# Side-chain requirements of a minibinder against a RimI-like acetylase

The starting design is a helical minibinder of 88 residues that lies against helices and loops near the C-terminal end of its target, a bacterial ribosomal protein S18 acetylase RimI-like enzyme. All structures, and every gain, loss or absence of change described here, are estimated by computation rather than measured.

Target sequence: MHDHVTTGFALRPARLDDIDGIFHVRTSVRENALSLDALAALGITPASIAQMVQDAPCAWVACDGPTVVGFSMVDLDEGALFAAFVLPSHEGRGIGKALVAPAEHALFARHPVAWLETARGSRAEGFYRRLGWGQASDIGGGDIRLEKQRP

Starting binder sequence: MDIIEAIDKIFDLAFGQIELSKEEVEEAVKVLIDYYEKYKDTEKADRYNNLAYDALLSFYQKFGSEESEIVEEYIKENGLEEEVEELQ

A model of the two together, with the target as the first chain:
């Protein structure tokens, strides 16, 4: 079998020089956007993300030429899909699905069950549902936990 | 059954995570279709309306016509066969 997805982007593991691009994507999305200050209040800073990338193969980027247009990250110890975001200008091209694939592989190398948290009723919930994430449970604040079993 | 329950059940069924009786499937898919048709052109369309739509497409992608004639007819009447293929 061959890939039938037409690519207009390069997919690769994240490197330290991608951190600024990752934060640009994270703060530029239309849904679930957070400012740099809001991210910092949650402990998510360029320094903390750089440390995660240095410590483990836990992140991937999609690039349109030199520009990071999407990223994904996992928490390998917790078995969680931590983030998956694509710039609004690049939505609808299969980039999100491409970013989640290596994240799932990394998670399932260590865990029989992976999980994520997202807002119930959001476009993100629909995206994960179409990729087979399910068994939703309410975790408060309008958020749900979704799970996926190792294939 | 409310819309949230129908969405959760149909997605979980489509991906093999639960089993449902024929009566439960018919009830859930009717809830999805009724909700989507009621709200698809309103301010609510982007919340549960999109999920109801996605659940119906995921169901049809998994089962085709075998588990619900109601879903099969809905997909065909609205010309959604190509969008189901895009789920793969």
């Amino acid at each position: 079998m061959h890939d039938h997805v037409t690519t207009g982007f390069a997919l690769r593991p994240a490197r330290l020089d991608d951190i600024d691009g990752i934060f640009h994507v994270r703060t530029s999305v239309r849904e679930n956007a957070l400012s740099l200050d809001a991210l910092a209040a949650l402990g998510i800073t360029p320094a903390s993300i750089a440390q995660m990338v240095q410590d483990a193969p836990c992140a991937w980027v999609a690039c349109d030429g030199p520009t990071v247009v999407g990223f994904s990250m996992v928490d390998l110890d917790e078995g969680a899909l931590f983030a998956a975001f694509v710039l609004p200008s690049h939505e609808g091209r299969g980039i999100g699905k491409a970013l989640v694939a290596p994240a799932e592989h990394a998670l399932f190398a260590r865990h029989p069950v992976a999980w994520l948290e997202t807002a119930r009723g959001s476009r993100a919930e629909g995206f994960y549902r179409r990729l087979g994430w399910g068994q939703a449970s309410d975790i408060g604040g309008g958020d749900i936990r979704l799970e996926k079993q190792r294939p | 059954m409310d819309i949230i329950e129908a969405i959760d059940k149909i997605f979980d069924l489509a991906f093999g995570q639960i089993e449902l009786s024929k009566e439960e499937v018919e009830e859930a898919v009717k809830v999805l279709i009724d909700y989507y048709e009621k709200y698809k052109d309103t301010e609510k369309a982007d919340r549960y309306n999109n999920l109801a739509y996605d659940a119906l497409l995921s169901f049809y992608q998994k089962f085709g016509s075998e588990e619900s004639e109601i879903v099969e007819e809905y997909i065909k009447e609205n010309g959604l066969e190509e969008e189901v293929e895009e789920l793969q």

On binder helix 1, Ile4 touches target Arg120, while Asp8 forms salt bridges with target Arg120 and Arg129 and lies near the like-charged target Glu125. Binder Phe11 and Asp12 also meet Arg129, and binder Phe15 rests against target Arg130 and Gly132. Binder Asp12 and Gln17 contact target Gln135.

From binder helix 3, Arg47, Tyr48 and Leu51 gather around target Gly121, and Asp54 pairs with target Arg130. At the binder's tail, Leu87 touches Arg130 and the Gln88 backbone hydrogen-bonds to target Lys97.

Each mutant is made from, and compared with, the template: the best design so far, initially the starting design. All replacements are in the binder.

## 1. Position 11

The replacement p.Phe11Tyr is predicted to diminish binding greatly. Tyrosine lies against target Arg129 just as phenylalanine does, so the contacts do not explain the loss. The added hydroxyl may be costly to bury without a partner.

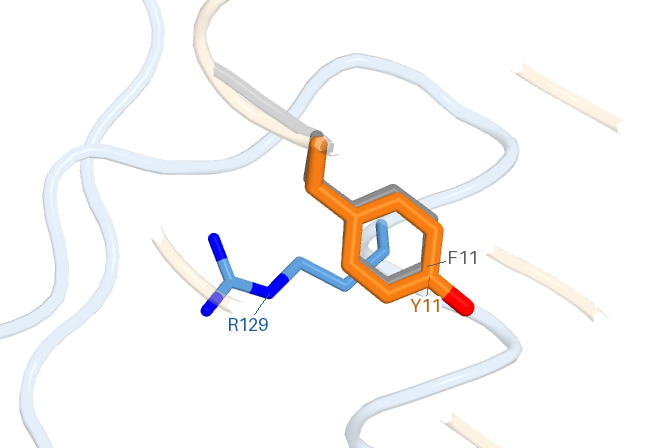
Binder p.Phe11Tyr beside target Arg129, with the old side chain gray, the new one orange and target residues blue. Throughout, dashed lines are the polar contacts of just the one model drawn; the text goes by what most predictions agree on, which may be fewer bonds.

## 2. Position 11

With p.Phe11Leu, predicted binding again diminishes sharply. The mutant cannot be placed reliably on the target, so its contacts are unknown. Leucine keeps the hydrophobicity but lacks a flat ring to lay against target Arg129. Together with the tyrosine result, this suggests a need for an unsubstituted aromatic ring.

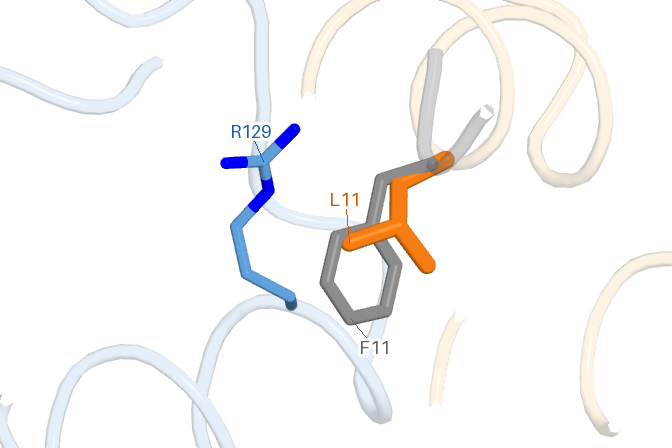
Binder p.Phe11Leu near target Arg129.

## 3. Position 51

The mutant p.Leu51Val is predicted to diminish binding. Valine retains leucine's contacts with target Gly121 and Glu125. Elsewhere, binder Arg47 gains a hydrogen bond to the target Arg120 backbone, and binder Gln88 loses its bond to target Lys97. The shorter, β-branched side chain may fill the space less well, and it is less suited to a helix.

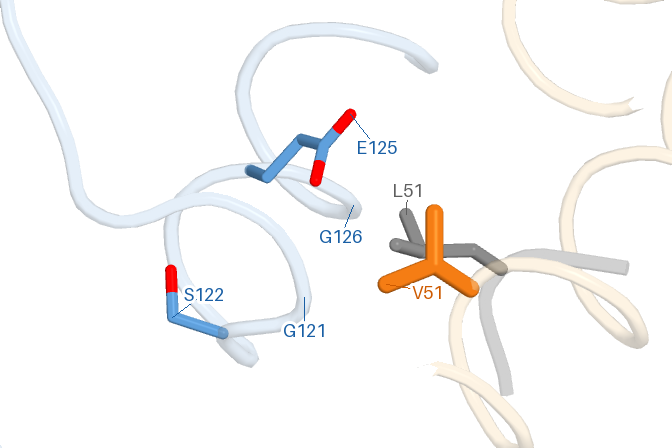
Binder p.Leu51Val with target Gly121, Ser122, Glu125 and Gly126.

## 4. Positions 15, 51 and 58

Combining p.Phe15Tyr + p.Leu51Phe + p.Ser58Gln is predicted to diminish binding severely, and no dependable binding arrangement emerges. In the template, Phe15 meets target Arg130 and Gly132, Leu51 meets target Gly121 and Glu125, and Ser58 only grazes Arg130. Every replacement adds bulk, so crowding is plausible, but none can be singled out.

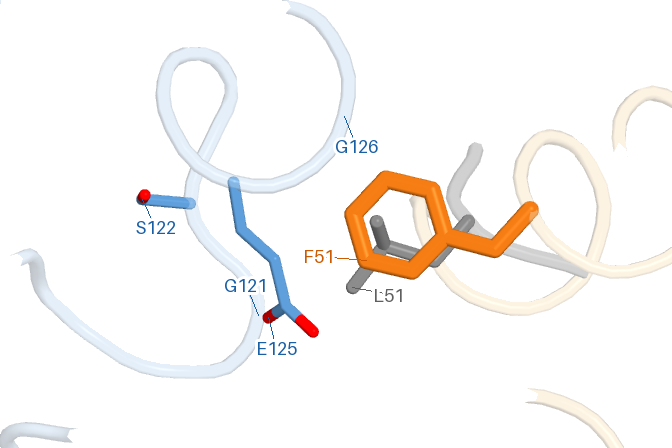
Binder p.Leu51Phe with target Gly121, Ser122, Glu125 and Gly126.

## 5. Position 87

For p.Leu87Gly, the prediction is essentially unchanged binding, and the template keeps its leucine. Leucine touches target Arg130, whereas glycine has no persistent partner. This contact from the binder's tail therefore appears dispensable.

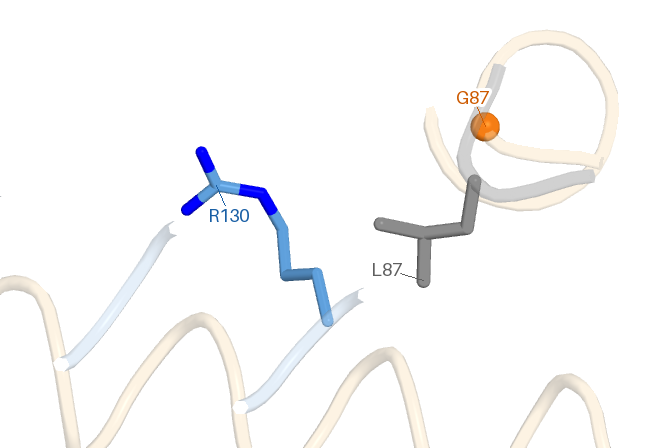
Binder p.Leu87Gly beside target Arg130.

## 6. Position 47

The charge reversal p.Arg47Glu is predicted to boost binding, and this mutant becomes the template. Arginine touches only target Gly121, while glutamate extends the contact to target Ser122 and Arg123. An acid probably suits this arginine-rich surface better than another positive charge, although no salt bridge is modelled.

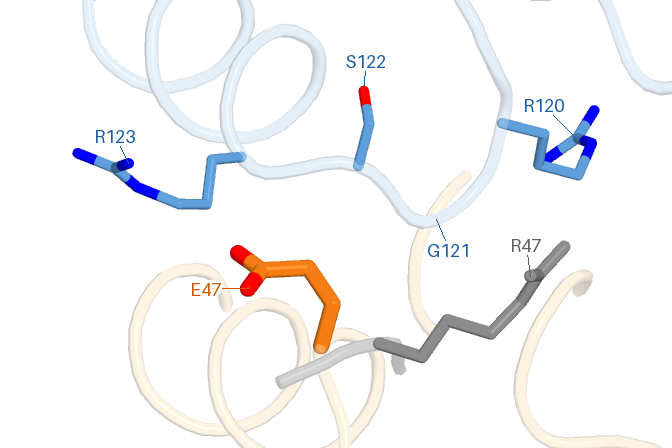
Binder p.Arg47Glu with target Arg120, Gly121, Ser122 and Arg123.

## 7. Position 8

A large predicted drop in binding follows p.Asp8Tyr. Aspartate bridges target Arg120 and Arg129, whereas the tyrosine mutant has no trustworthy placement on the target. A bulky, neutral ring cannot form those salt bridges, which probably outweighs any relief of repulsion from target Glu125.

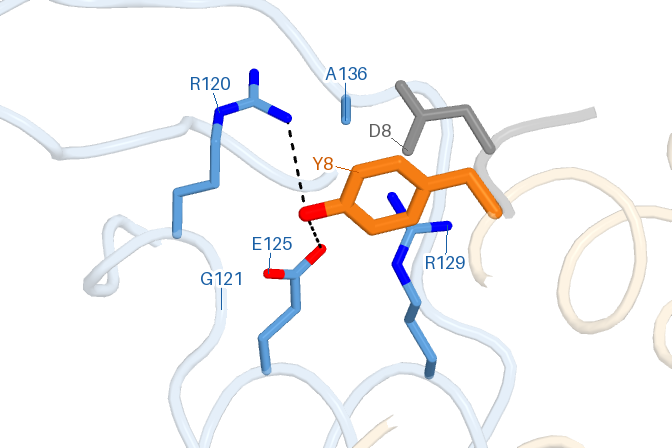
Binder p.Asp8Tyr among target Arg120, Gly121, Glu125, Arg129 and Ala136.

## 8. Position 47

Shortening the acid through p.Glu47Asp is predicted to diminish binding. Aspartate keeps target Gly121 and Ser122 but loses Arg123, and its carboxylate lies near the like-charged target Glu31. Negative charge alone thus seems insufficient, and glutamate's extra methylene may place that charge more favorably.

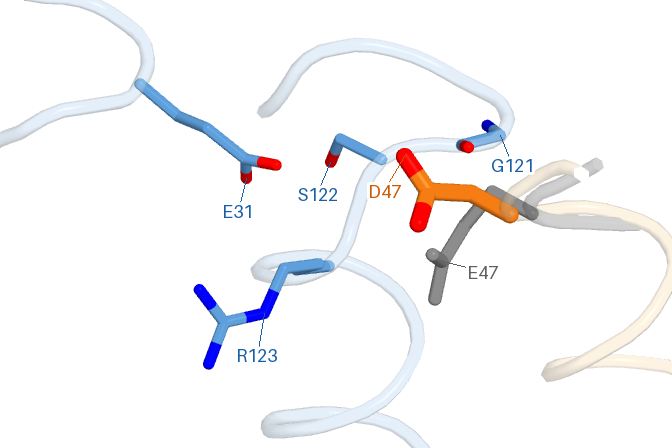
Binder p.Glu47Asp with target Glu31, Gly121, Ser122 and Arg123.

## 9. Position 15

Predicted binding is much diminished by p.Phe15Met. In this template the ring touches target Gly132, and methionine does likewise, but binder Asp54 loses its close packing against target Arg130. The contacts account only partly for so large an effect. A rigid ring may cover the exposed glycine backbone better than a flexible chain.

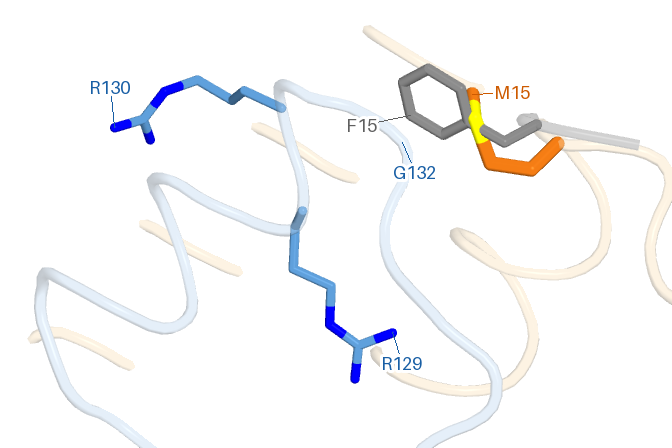
Binder p.Phe15Met near target Arg129, Arg130 and Gly132.

## 10. Position 8

The replacement p.Asp8Glu is predicted to diminish binding substantially. Glutamate keeps the salt bridge to target Arg120 and avoids target Glu125, but gives up the bridge to target Arg129. Taken with the tyrosine mutant, this suggests that the site needs both the charge and the short reach of aspartate to engage the arginines together.

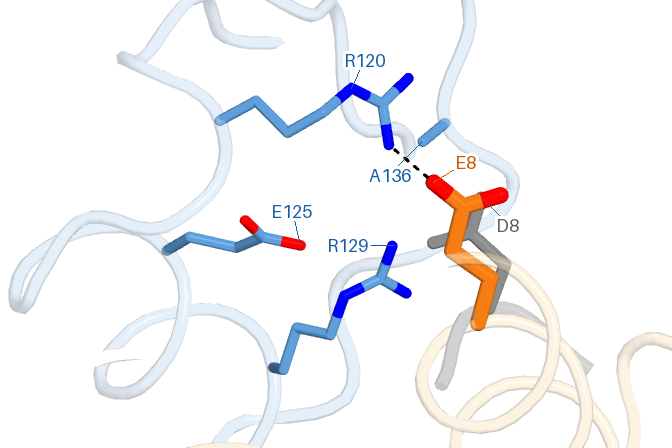
Binder p.Asp8Glu with target Arg120, Glu125, Arg129 and Ala136.

## 11. Position 51

Introducing p.Leu51Tyr is predicted to diminish binding markedly. Tyrosine retains target Gly121 and Glu125, reaches Gly126, and hydrogen-bonds to Glu125 and the Ser122 backbone. Binder Phe15 also gains target Leu131.

However, binder Ile4 and Asp8 both lose target Arg120, and Asp8 no longer lies near Glu125. The larger ring may displace helix 1, trading a valuable salt bridge for local contacts. Since valine also fares worse, leucine appears to be the size that fits.

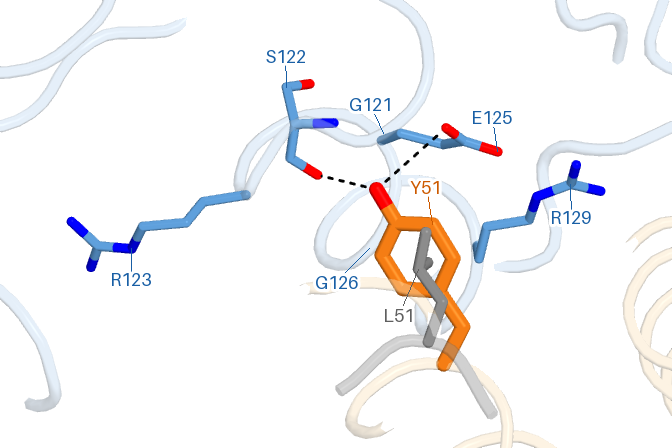
Binder p.Leu51Tyr with target Gly121, Ser122, Arg123, Glu125, Gly126 and Arg129.

## 12. Position 59

With p.Phe59Leu, the mutant is predicted to boost binding and is adopted as the template. Neither residue at this helix 3 position makes lasting contact with the target, so the interface offers no direct explanation. An effect on the binder's own packing is possible.

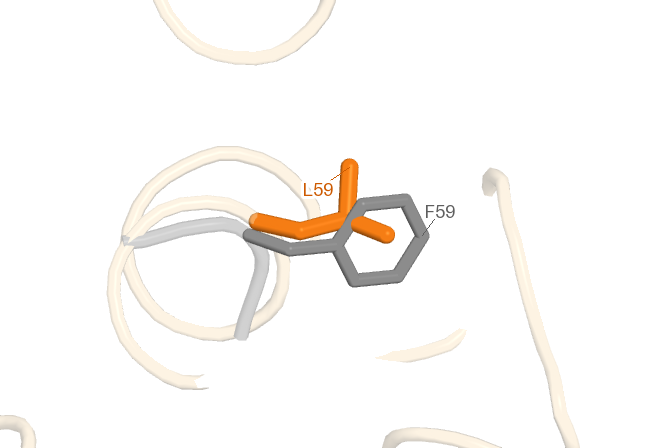
Binder p.Phe59Leu, with no target residue near enough to be drawn.

## 13. Positions 17, 73 and 87

The combination p.Gln17His + p.Glu73Lys + p.Leu87Ile brings a predicted boost in binding, and all three replacements enter the template. Where glutamine simply rests against target Gln135, histidine adds hydrogen bonds to that residue and to the target Gly132 backbone. Position 73, on helix 4, has no regular target partner before or after, and Ile87 touches target Arg130 as leucine does.

Binder Phe15 also regains Arg130, while binder Asp12 loses its packing against Gln135. Histidine can both donate and accept hydrogen bonds, which suits this polar loop, but its contribution cannot be separated from the others.

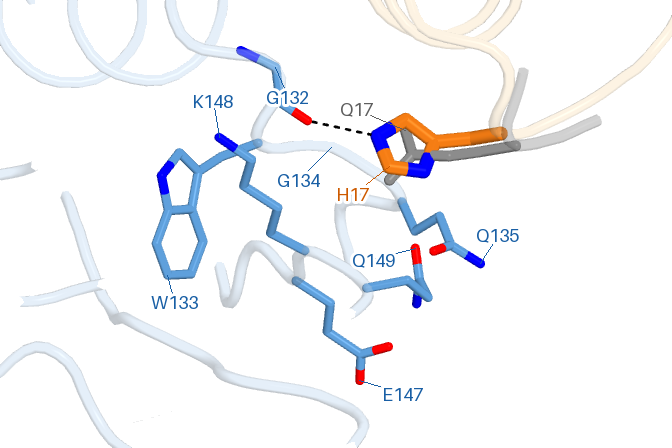
Binder p.Gln17His beside target Gly132, Trp133, Gly134, Gln135 and Glu147.

## 14. Position 15

The mutant p.Phe15Ser is predicted to diminish binding. Serine keeps target Gly132 but loses target Arg130, and the binder shifts on the surface. Binder Ile87 also leaves Arg130, and binder Gln88 loses its hydrogen bond to target Lys97. As with methionine, the result suggests that the ring helps seat the binder.

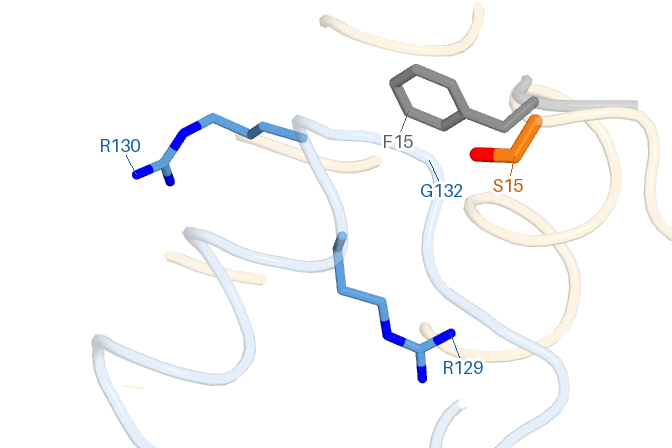
Binder p.Phe15Ser near target Arg129, Arg130 and Gly132.

## 15. Position 12

Binding is predicted to diminish steeply with p.Asp12Ala. Aspartate forms a salt bridge with target Arg129 and a hydrogen bond to the target Gln135 backbone, whereas alanine makes no stable contact. Binder Ile4 and Asp8 also lose target Arg120, and Asp8 leaves the vicinity of target Glu125. The carboxylate therefore seems to hold much of helix 1 in place.

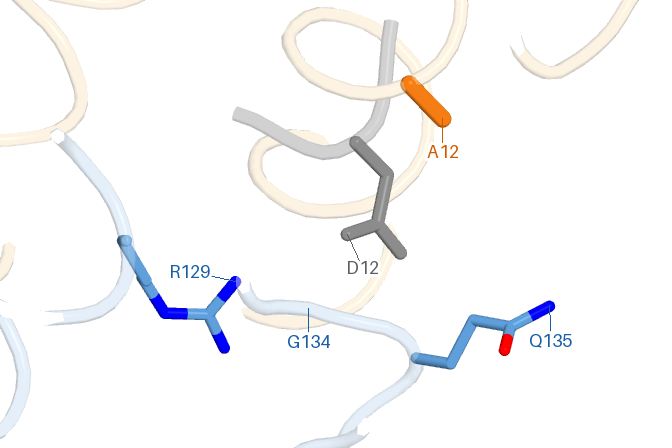
Binder p.Asp12Ala with target Arg129, Gly134 and Gln135.

## 16. Positions 48, 51 and 54

Together, p.Tyr48Phe + p.Leu51Lys + p.Asp54Asn are predicted to diminish binding greatly, leaving the binder's position uncertain. In the template, Tyr48 and Leu51 cover target Gly121, Leu51 also meets target Glu125, and Asp54 pairs with target Arg130. The mutant removes a hydroxyl, adds a positive charge and neutralizes an acid. The charge changes may be unfavorable among the target's arginines, but the individual effects remain unresolved.

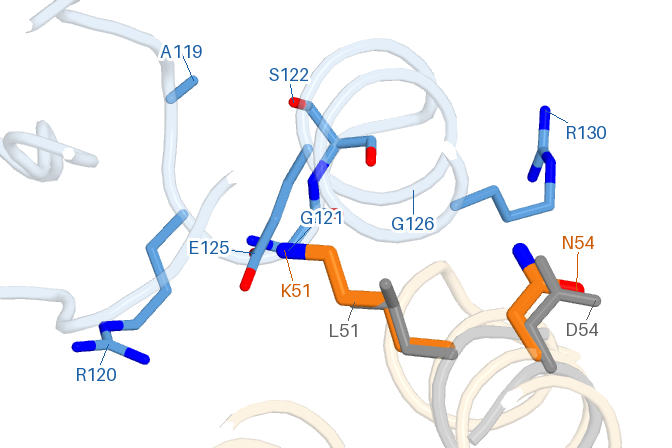
Binder p.Leu51Lys + p.Asp54Asn laid onto the template's pose, with target Arg120, Gly121, Ser122, Glu125, Gly126 and Arg130.

## 17. Position 88

Under p.Gln88Ala, predicted binding stays about the same, and the template is retained. The template's glutamine hydrogen-bonds to target Lys97, while alanine bonds to it through the backbone and also touches target Arg130. The terminal side chain seems to matter little, perhaps because the main chain can supply the bond.

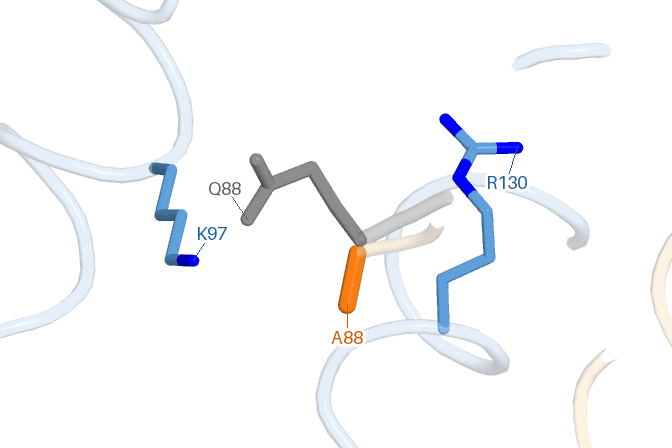
Binder p.Gln88Ala with target Lys97 and Arg130.

## The best design and what the predictions favor

The best design carries p.Gln17His + p.Arg47Glu + p.Phe59Leu + p.Glu73Lys + p.Leu87Ile. Its interface is modelled with confidence, and it is predicted to bind far better than the starting design.

Final binder sequence: MDIIEAIDKIFDLAFGHIELSKEEVEEAVKVLIDYYEKYKDTEKADEYNNLAYDALLSLYQKFGSEESEIVEKYIKENGLEEEVEEIQ

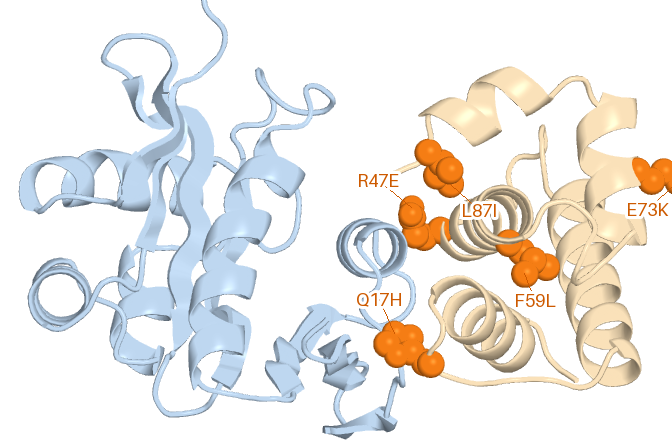
The final complex, with the target pale blue, the binder pale orange and side chains that differ from the start as orange spheres.

The predictions favor a binder that meets the target's arginines with precisely placed acids and plain aromatic rings. Helix 1 carries much of the interface, with Asp8 bridging target Arg120 and Arg129 and Asp12 linking Arg129 to the target Gln135 backbone. Phenylalanine is preferred at binder position 11, against Arg129, and at 15, against target Arg130 and Gly132.

On helix 3, the predictions favor glutamate at 47, long enough to reach target Arg123, and a medium-sized leucine at 51, over target Gly121 and Glu125. Binder Tyr48, Asp54 and the hydrogen-bonding His17 belong to the favored interface, although none is tested alone. Leucine is preferred at 59 for reasons the contacts do not reveal, and tail positions 87 and 88 appear tolerant.

The changes to avoid are lengthening or removing the acid at binder position 8, removing it at 12, shortening it at 47, replacing either phenylalanine, and shrinking or enlarging Leu51. New local contacts are unlikely to improve predicted binding if they cost helix 1 its salt bridges.